Mutating an antibody Fv against an archaeal 4Fe-4S protein

The target is a 4Fe-4S dicluster domain-containing protein from a Thorarchaeota archaeon: MPKKAKRIIVDTKLCKGCHICISVCPYGVLRKDDEVDNRGFFLPIVYDLEACKVCRLCEMECPDFAICVVE

The starting Fv, numbered sequentially along its heavy (H:) and light (L:) chains, is: VH: QVQLQQSGAELVKPGASVKISCKASGYTFTYGYVNWVKQRPGKGLEWIGQIDPNNGKTNYNGKFKGKATLTADKSSSTAYMQFSSLTSEDSAVYFCARPKQAENDGLLYWGQGTTLTVSS VL: DIQMTQTTSSLSASLGDRVSISCRASQDIEGALNWYQQKPDGTVKLLIHYTSYLQSGVPSRFSGSGFGTDYSLTITNLEQEDIATYFCQQDDSSPWTFGAGTKLEIK

In silico complex, binder last:
Amino acid sequence: MPKKAKRIIVDTKLCKGCHICISVCPYGVLRKDDEVDNRGFFLPIVYDLEACKVCRLCEMECPDFAICVVE
Amino acid sequence: QVQLQQSGAELVKPGASVKISCKASGYTFTYGYVNWVKQRPGKGLEWIGQIDPNNGKTNYNGKFKGKATLTADKSSSTAYMQFSSLTSEDSAVYFCARPKQAENDGLLYWGQGTTLTVSS
Amino acid sequence: DIQMTQTTSSLSASLGDRVSISCRASQDIEGALNWYQQKPDGTVKLLIHYTSYLQSGVPSRFSGSGFGTDYSLTITNLEQEDIATYFCQQDDSSPWTFGAGTKLEIK
Repeated sequence: MPKKAKRIIVDTKLCKGCHICISVCPYGVLRKDDEVDNRGFFLPIVYDLEACKVCRLCEMECPDFAICVVE
Repeated sequence: QVQLQQSGAELVKPGASVKISCKASGYTFTYGYVNWVKQRPGKGLEWIGQIDPNNGKTNYNGKFKGKATLTADKSSSTAYMQFSSLTSEDSAVYFCARPKQAENDGLLYWGQGTTLTVSS
Repeated sequence: DIQMTQTTSSLSASLGDRVSISCRASQDIEGALNWYQQKPDGTVKLLIHYTSYLQSGVPSRFSGSGFGTDYSLTITNLEQEDIATYFCQQDDSSPWTFGAGTKLEIK
């Protein structure tokens, strides 16, 4: 069966807005937020969840362990 | 800065219809579903349903099917909820709310609420 | 429909206290549990999504935990501004459903 993500969670306490997750995603699932958070970072946000293939590259490549894919 | 501005309070008689608006501003790249929530004093919060403002797709709580009708006008960034055949049980504060991003996320942005009073 | 139960409807505490608010789901919701704060003026704010993920700008004295059917919101070092009603909400299965709320008062 094709894998489908229920949600992608960004932990805003851990994420520092490096955007590696955006650049490694081959399907355009994530975008940079237009607004800064309370710490001044532009965090990643989920733009197109339906495009996610659950490859988990965003999870594996995040240096702050701030993003996860939930099936 | 995302804002959800709701229309003003309504005082109506039983059997009437009412349409509540929710105008969105300030968000530029993420369109989440607009959700509607009912709050009666002492009864907590009830989810009414949601609408995708880009295509009009709706998902209703079965308790509110036939009572509430959700619509949206993409060009004005405004969502609407219309009630028909109002009764005193419909007296409540109604909120529009939406997530920051696509579905299955918490409701980050809330309107100020619209008080509906149905009185004989 | 999934019922969300907050058995404590009202809770009194002192400034500086630690309080916990419980929320139980009628079935396993796999962590899909959010917490909201409603101030006395009626304004509603998302505090925590998916069990324990604190929203940006929410003070770190708020935390969430839980598993399966049992979840809790913990507030440490209670402040005057924490006077509010707290609601849990599941978004695992439609329709989304809320607990009845727990009103927090400072004595």

All structures here are models, and every effect on binding is a computed estimate that no experiment has checked.

The first candidate carries H:Y31R in CDR-H1, where the tyrosine has no steady contact with the target. By the score it is level with the starting design, which remains the baseline. The arginine lies against the target's Ile45 and Tyr47 (unprefixed residues are always the target's), but this added contact brings no evident benefit.

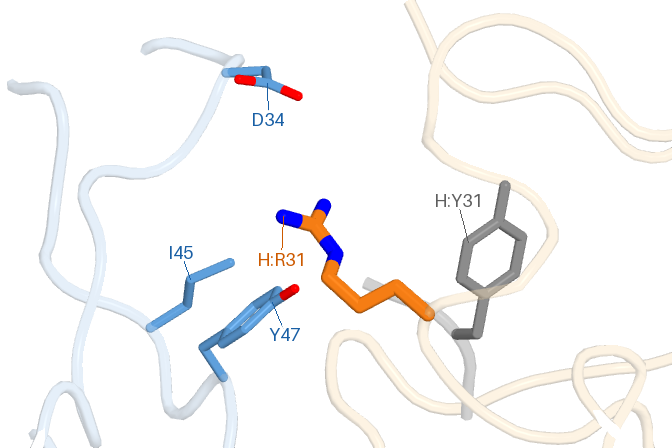
H:Y31R near Asp34, Ile45 and Tyr47, with the old side chain gray, the new one orange and target residues blue. Each close-up shows one of several predicted models, with close polar atoms joined by dashes; some don't hold up in repeat predictions, and the text doesn't count them.

Next, L:Y50G and L:Y53I change CDR-L2 together. L:Tyr50 rests on Arg7, Ile9 and Val70, and L:Tyr53 on Ile9 and Asp11. The candidate is far inferior by the score and is dropped. The model cannot place it on the target with any confidence, so there are no new contacts to read. Taking away two rings that cover Ile9 probably removes much of the light chain's footing, although the blame cannot be divided between the mutations.

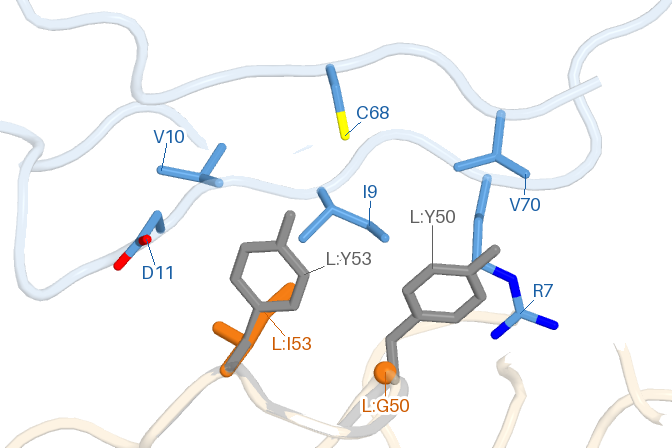
L:Y50G and L:Y53I laid onto the baseline's pose, with Arg7, Ile9, Asp11 and Val70.

H:E103L replaces a CDR-H3 glutamate that sits close to the like charge of Glu50. The score hardly moves, and the baseline stands. The leucine packs against Leu49, so trading a likely repulsion for a hydrophobic contact is apparently not enough here.

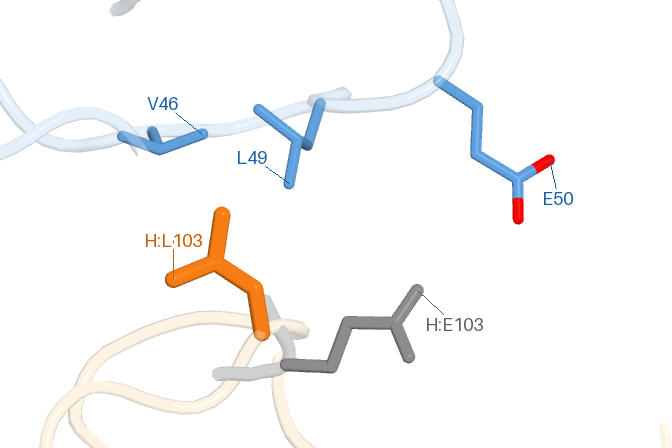
H:E103L with Val46, Leu49 and Glu50.

The same glutamate is mutated in H:E103Q, paired with L:A32G at a CDR-L1 alanine that only grazes Arg7. By the score this candidate is far superior, and it becomes the baseline with both mutations. H:Gln103 packs on Arg7 and Val46 and hydrogen-bonds to the backbone of Ile8. L:Gly32 still only grazes Arg7, and the backbone of L:Asp91 loses its hydrogen bond to that residue. Leucine also removed the charge, so the amide's bond to the target's strand is an attractive explanation, but neither mutation is tested alone.

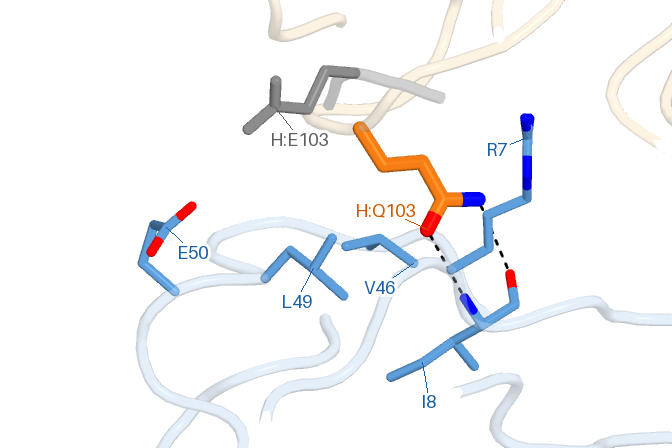
H:E103Q with Arg7, Ile8, Val46 and Glu50.

H:F29I and H:D105W follow. In the baseline, H:Phe29 of CDR-H1 leans on Asp34, while H:Asp105 of CDR-H3 just brushes Arg7. The pair is inferior by the score and is not kept. H:Ile29 still packs on Asp34 and adds a hydrogen bond from its backbone, H:Trp105 reaches Ile9, and H:Lys100 gains a salt bridge to Asp34. However, H:Gln103 comes off Arg7, and the backbone of H:Asn104 loses its hydrogen bond to the same arginine. The new contacts may come at the price of unseating CDR-H3, though either mutation could be responsible.

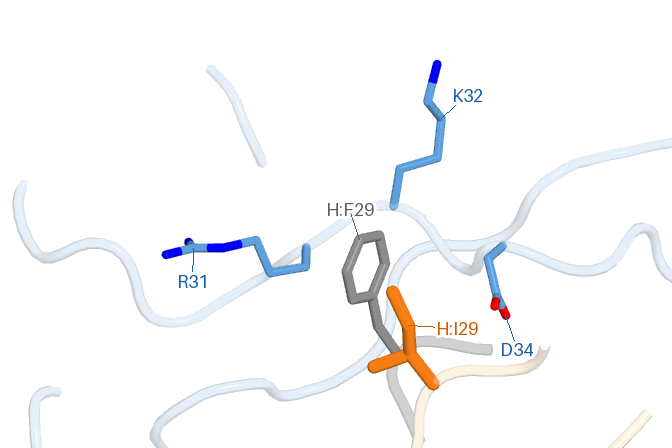
H:F29I with the target's Arg31, Lys32 and Asp34.

H:Q101S shortens a CDR-H3 glutamine that packs on Ile45 and Val46 and hydrogen-bonds to the Val46 backbone. Candidate and baseline are about equal by the score, so the glutamine stays. Serine retains only the packing on Val46, which suggests that the longer side chain's other contacts are dispensable.

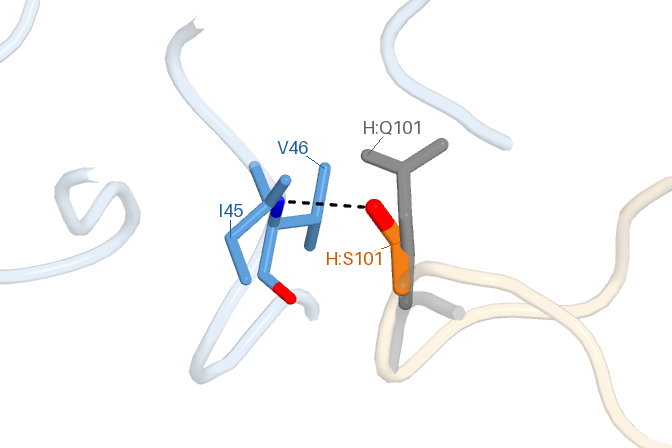
H:Q101S with Ile45 and Val46.

The next candidate combines H:Y31H with H:D105N. In the current baseline H:Tyr31 lies on Ile45 and Tyr47, and H:Asp105 has only its glancing contact with Arg7. The score shows no real difference, and neither mutation is adopted. The histidine touches just Tyr47, and the asparagine has no stable contact. L:Asp91 recovers its backbone hydrogen bond to Arg7, while H:Gln103 stops packing there. Both mutated positions look tolerant, unless their effects cancel.

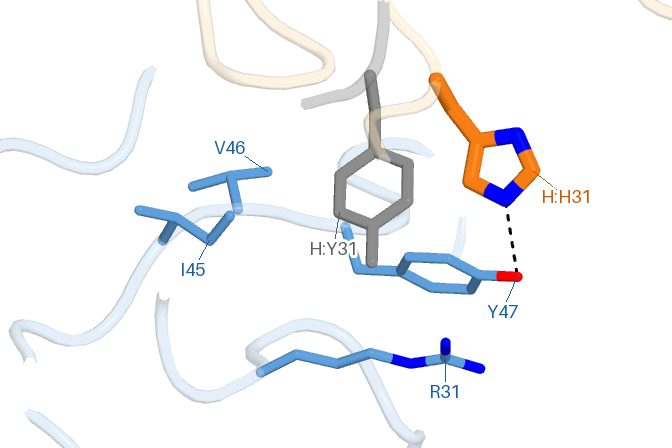
H:Y31H with Ile45, Val46 and Tyr47.

In CDR-L3, L:D91Y replaces an aspartate that forms a salt bridge with Arg7. The result is inferior by the score, and the aspartate is retained. The tyrosine packs on Arg7 and hydrogen-bonds to it through the backbone, but a neutral ring cannot supply the countercharge. H:Lys100 also loses its salt bridge to Glu35, and H:Asn104 its backbone bond to Arg7. The likely reading is that this arginine is better served by a carboxylate, and that bulk beside it disturbs the heavy chain too.

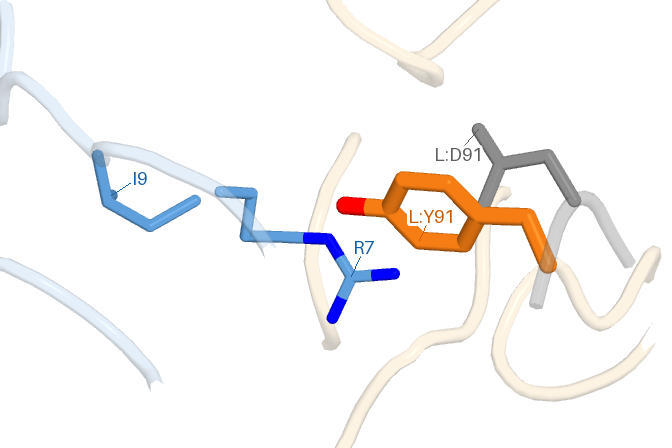
L:D91Y with Arg7 and Ile9.

H:K100R exchanges one base for another in CDR-H3, where the lysine forms salt bridges with Asp33 and Glu35. It ties with the baseline by the score and is not carried forward. The arginine keeps the bridge to Asp33, gives up Glu35, hydrogen-bonds to the Pro44 backbone and packs on Ile45. Elsewhere H:Val2 meets Glu35, the H:Thr28 backbone bonds to Asp34, and H:Gln101 bonds to the Ile8 backbone. These extras yield no net gain, perhaps because what matters most is a positive charge facing the acidic loop, which both residues provide.

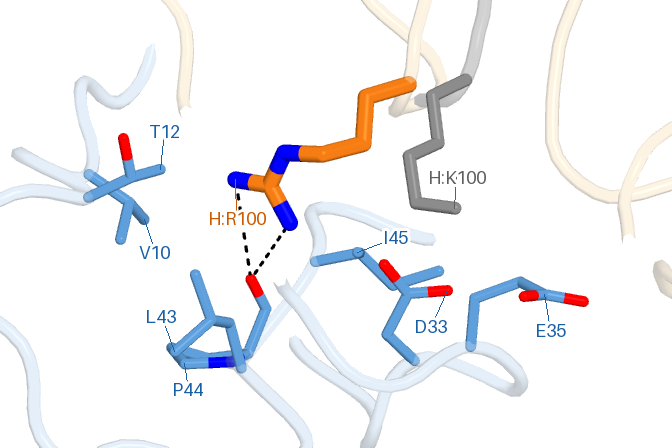
H:K100R with Asp33, Glu35, Pro44 and Ile45.

H:Q101L returns to the glutamine that lies on Ile45 and Val46 and bonds to the Val46 backbone. The score rates this candidate inferior, leaving the baseline as it is. Leucine packs on both hydrophobic residues but cannot make the side-chain hydrogen bond. Next door, H:Ala102 loses its backbone-to-backbone bond with Val46 and its contact with Tyr47, and H:Gln103 leaves Arg7. Since serine is tolerated without the glutamine's hydrogen bond, the trouble more likely lies in a branched, nonpolar side chain shifting the loop.

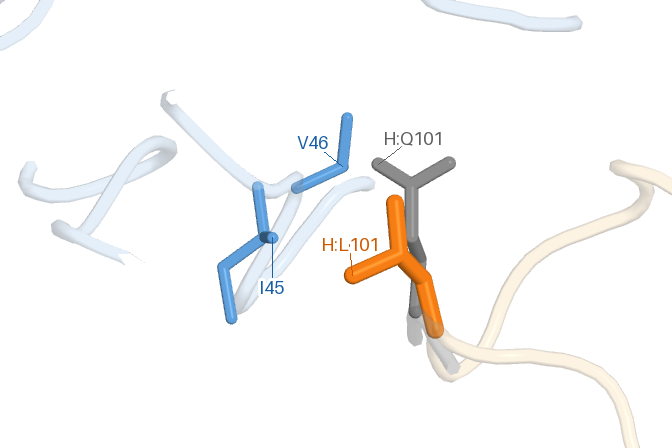
H:Q101L with Ile45 and Val46.

L:Y50S alters the CDR-L2 tyrosine that spans Arg7, Ile9 and Val70, this time by itself. It proves inferior by the score and is discarded. Serine reaches only Ile9, while H:Gln101 slips off Ile45 and the backbone bond from H:Asn104 to Arg7 disappears. A broad ring seems necessary to cover this patch of the target's strands, in keeping with the earlier candidate that had glycine here.

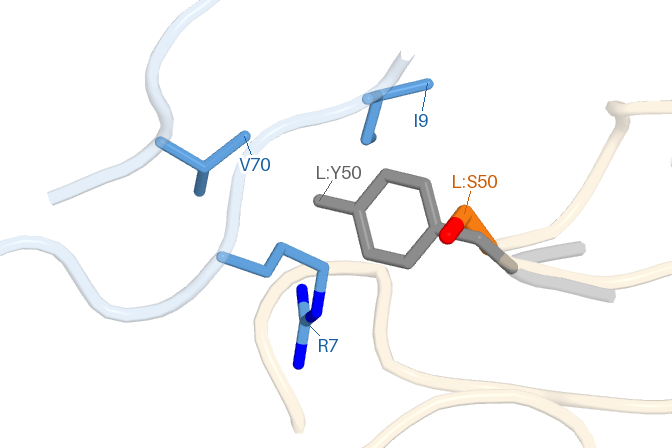
L:Y50S with Arg7, Ile9 and Val70.

H:Q103V comes together with L:S56N. H:Gln103 holds Arg7, Val46 and the Ile8 backbone, and L:Ser56 in CDR-L2 hydrogen-bonds to both the side chain and the backbone of Asn38. By the score the combination is inferior, so both mutations are left behind. Valine, like leucine before it, packs on Leu49 instead, and L:Asn56 keeps only the bond to the Asn38 side chain. L:Asp91 regains its backbone bond to Arg7, but H:Asn104 loses its own, and H:Gln101 leaves Ile45. This fits a preference for glutamine at H:103, although the light-chain mutation may share the cost.

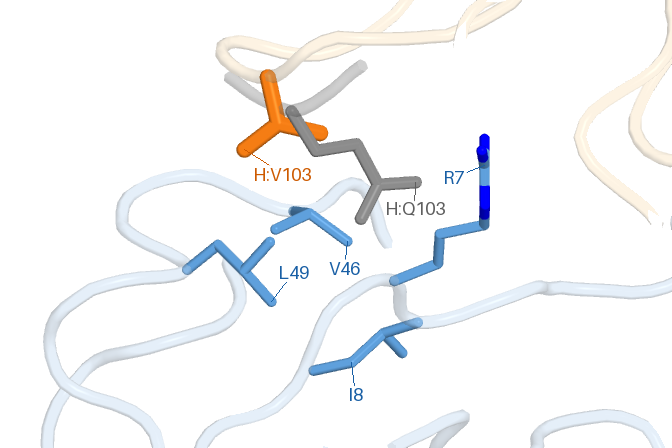
H:Q103V with Arg7, Ile8, Val46 and Leu49.

Another pair, H:D105A and L:Y53F, changes the aspartate that skims Arg7 and the tyrosine lying on Ile9 and Asp11. The score is essentially unchanged, and so is the baseline. The alanine makes no steady contact, H:Gln103 no longer packs on Arg7, and the phenylalanine covers the same two residues as the tyrosine. At L:53 the ring appears to do the work, with little need for the hydroxyl.

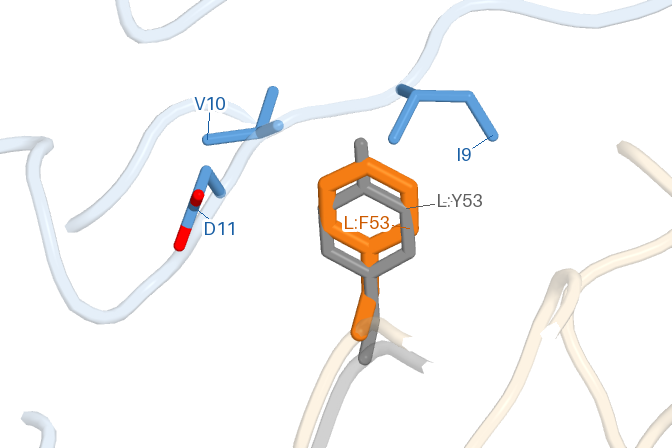
L:Y53F with Ile9, Val10 and Asp11.

H:N104G removes the side chain of the CDR-H3 asparagine whose backbone hydrogen-bonds to Arg7. This candidate comes out inferior by the score and is set aside. The glycine is left with only a faint contact to Arg7. Glycine has the backbone atoms to make the same bond, so its extra flexibility may be letting the loop drift from the required shape.

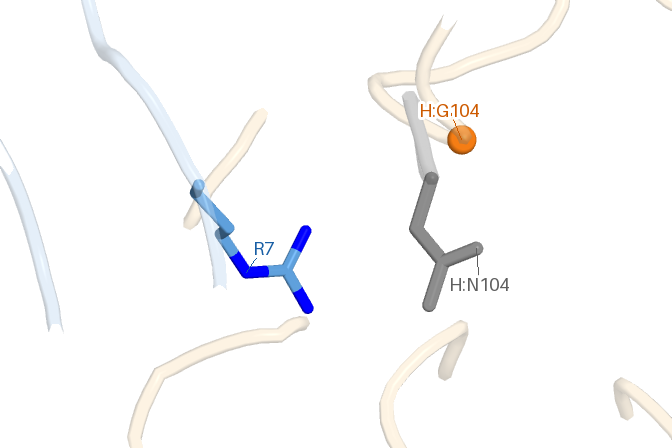
H:N104G with Arg7.

H:K100Y puts an aromatic residue in place of the lysine that bridges Asp33 and Glu35. Judged by the score it is inferior, and the lysine remains. The tyrosine hydrogen-bonds to Asp33 and packs on Asp33 and Ile45, but both salt bridges are gone, along with the H:Gln101 contact on Ile45 and the H:Asn104 backbone bond to Arg7. Given that arginine is tolerated, the missing positive charge is the probable cause.

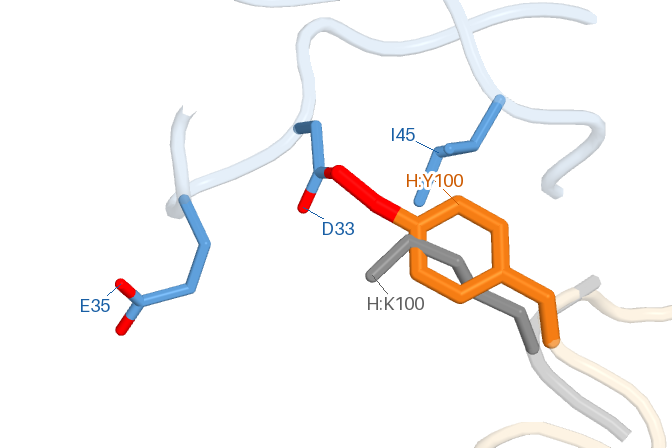
H:K100Y with Asp33, Glu35 and Ile45.

At the end of CDR-H3, H:Y109L replaces a tyrosine that hydrogen-bonds to Glu35. The score does not separate it from the baseline, which is kept. Leucine has no lasting contact with the target, so that hydrogen bond seems to be worth little.

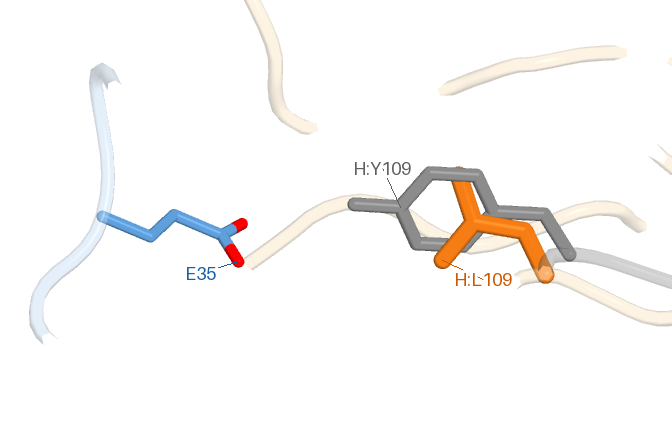
H:Y109L with Glu35.

H:A102P changes the CDR-H3 alanine that pairs backbone to backbone with Val46 and packs on Tyr47. The candidate is superior by the score and becomes the baseline. Proline, which has no backbone NH, no longer makes that bond and only lightly touches Val46, Tyr47 and Leu49. L:Ser56 gains packing on Thr12, while H:Gln101 loses Ile45. These contacts do not explain the gain. One possibility is that proline stiffens the loop in a shape that suits the target.

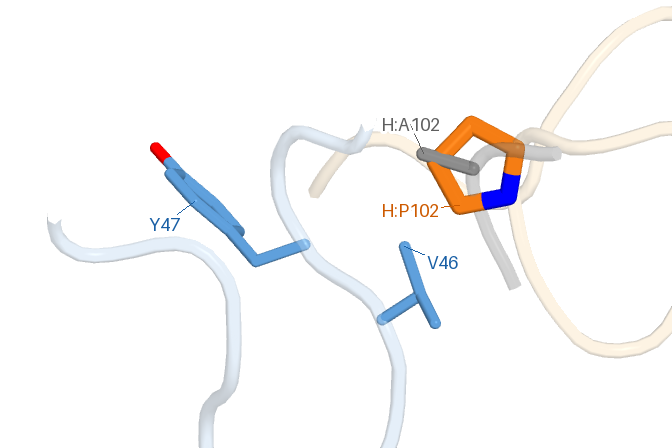
H:A102P with Val46 and Tyr47.

This last baseline is the best design of the run. It carries H:A102P, H:E103Q and L:A32G and is far superior to the start by the score, though its predicted interface is only moderately confident.

Its sequence is: VH: QVQLQQSGAELVKPGASVKISCKASGYTFTYGYVNWVKQRPGKGLEWIGQIDPNNGKTNYNGKFKGKATLTADKSSSTAYMQFSSLTSEDSAVYFCARPKQPQNDGLLYWGQGTTLTVSS VL: DIQMTQTTSSLSASLGDRVSISCRASQDIEGGLNWYQQKPDGTVKLLIHYTSYLQSGVPSRFSGSGFGTDYSLTITNLEQEDIATYFCQQDDSSPWTFGAGTKLEIK

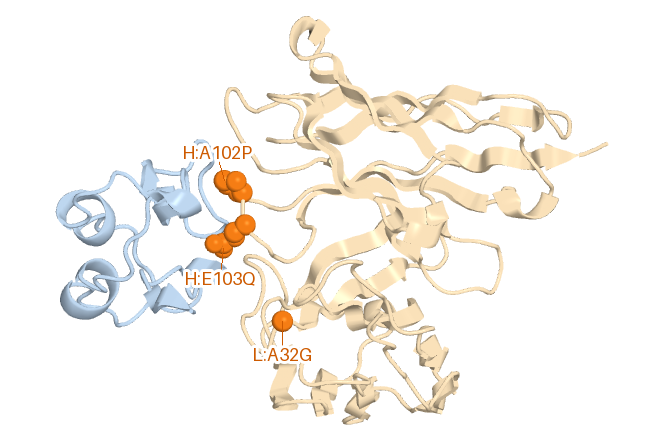
The final complex, with the target pale blue, the binder pale orange and side chains that differ from the start as orange spheres.

The predictions favor a binder that surrounds Arg7 and covers the strand surface beside it. That means a carboxylate at L:91, a backbone hydrogen bond from H:Asn104, and aromatic rings over Ile9, with tyrosine at L:50 and either tyrosine or phenylalanine at L:53. Every candidate seen to lose the H:Asn104 bond is inferior by the score. The acidic loop at Asp33 and Glu35 calls for lysine or arginine at H:100. Along Ile8 and Val46, the models prefer glutamine or serine at H:101, proline at H:102 and glutamine at H:103, the last adopted together with glycine at L:32. The final model also keeps L:Glu30 and L:Asp92 paired with Lys6, and the L:Leu54 backbone bonded to Thr12, though these positions are never varied.

The predictions argue against shrinking L:Tyr50, swapping the charges at L:91 or H:100 for tyrosine, placing glycine at H:104 or leucine at H:101, and they show no advantage for aliphatic residues at H:103. H:31, H:109 and modest substitutions at H:105 appear to offer latitude. Extra contacts alone do not improve predicted binding, especially when they disturb the way CDR-H3 sits against Arg7.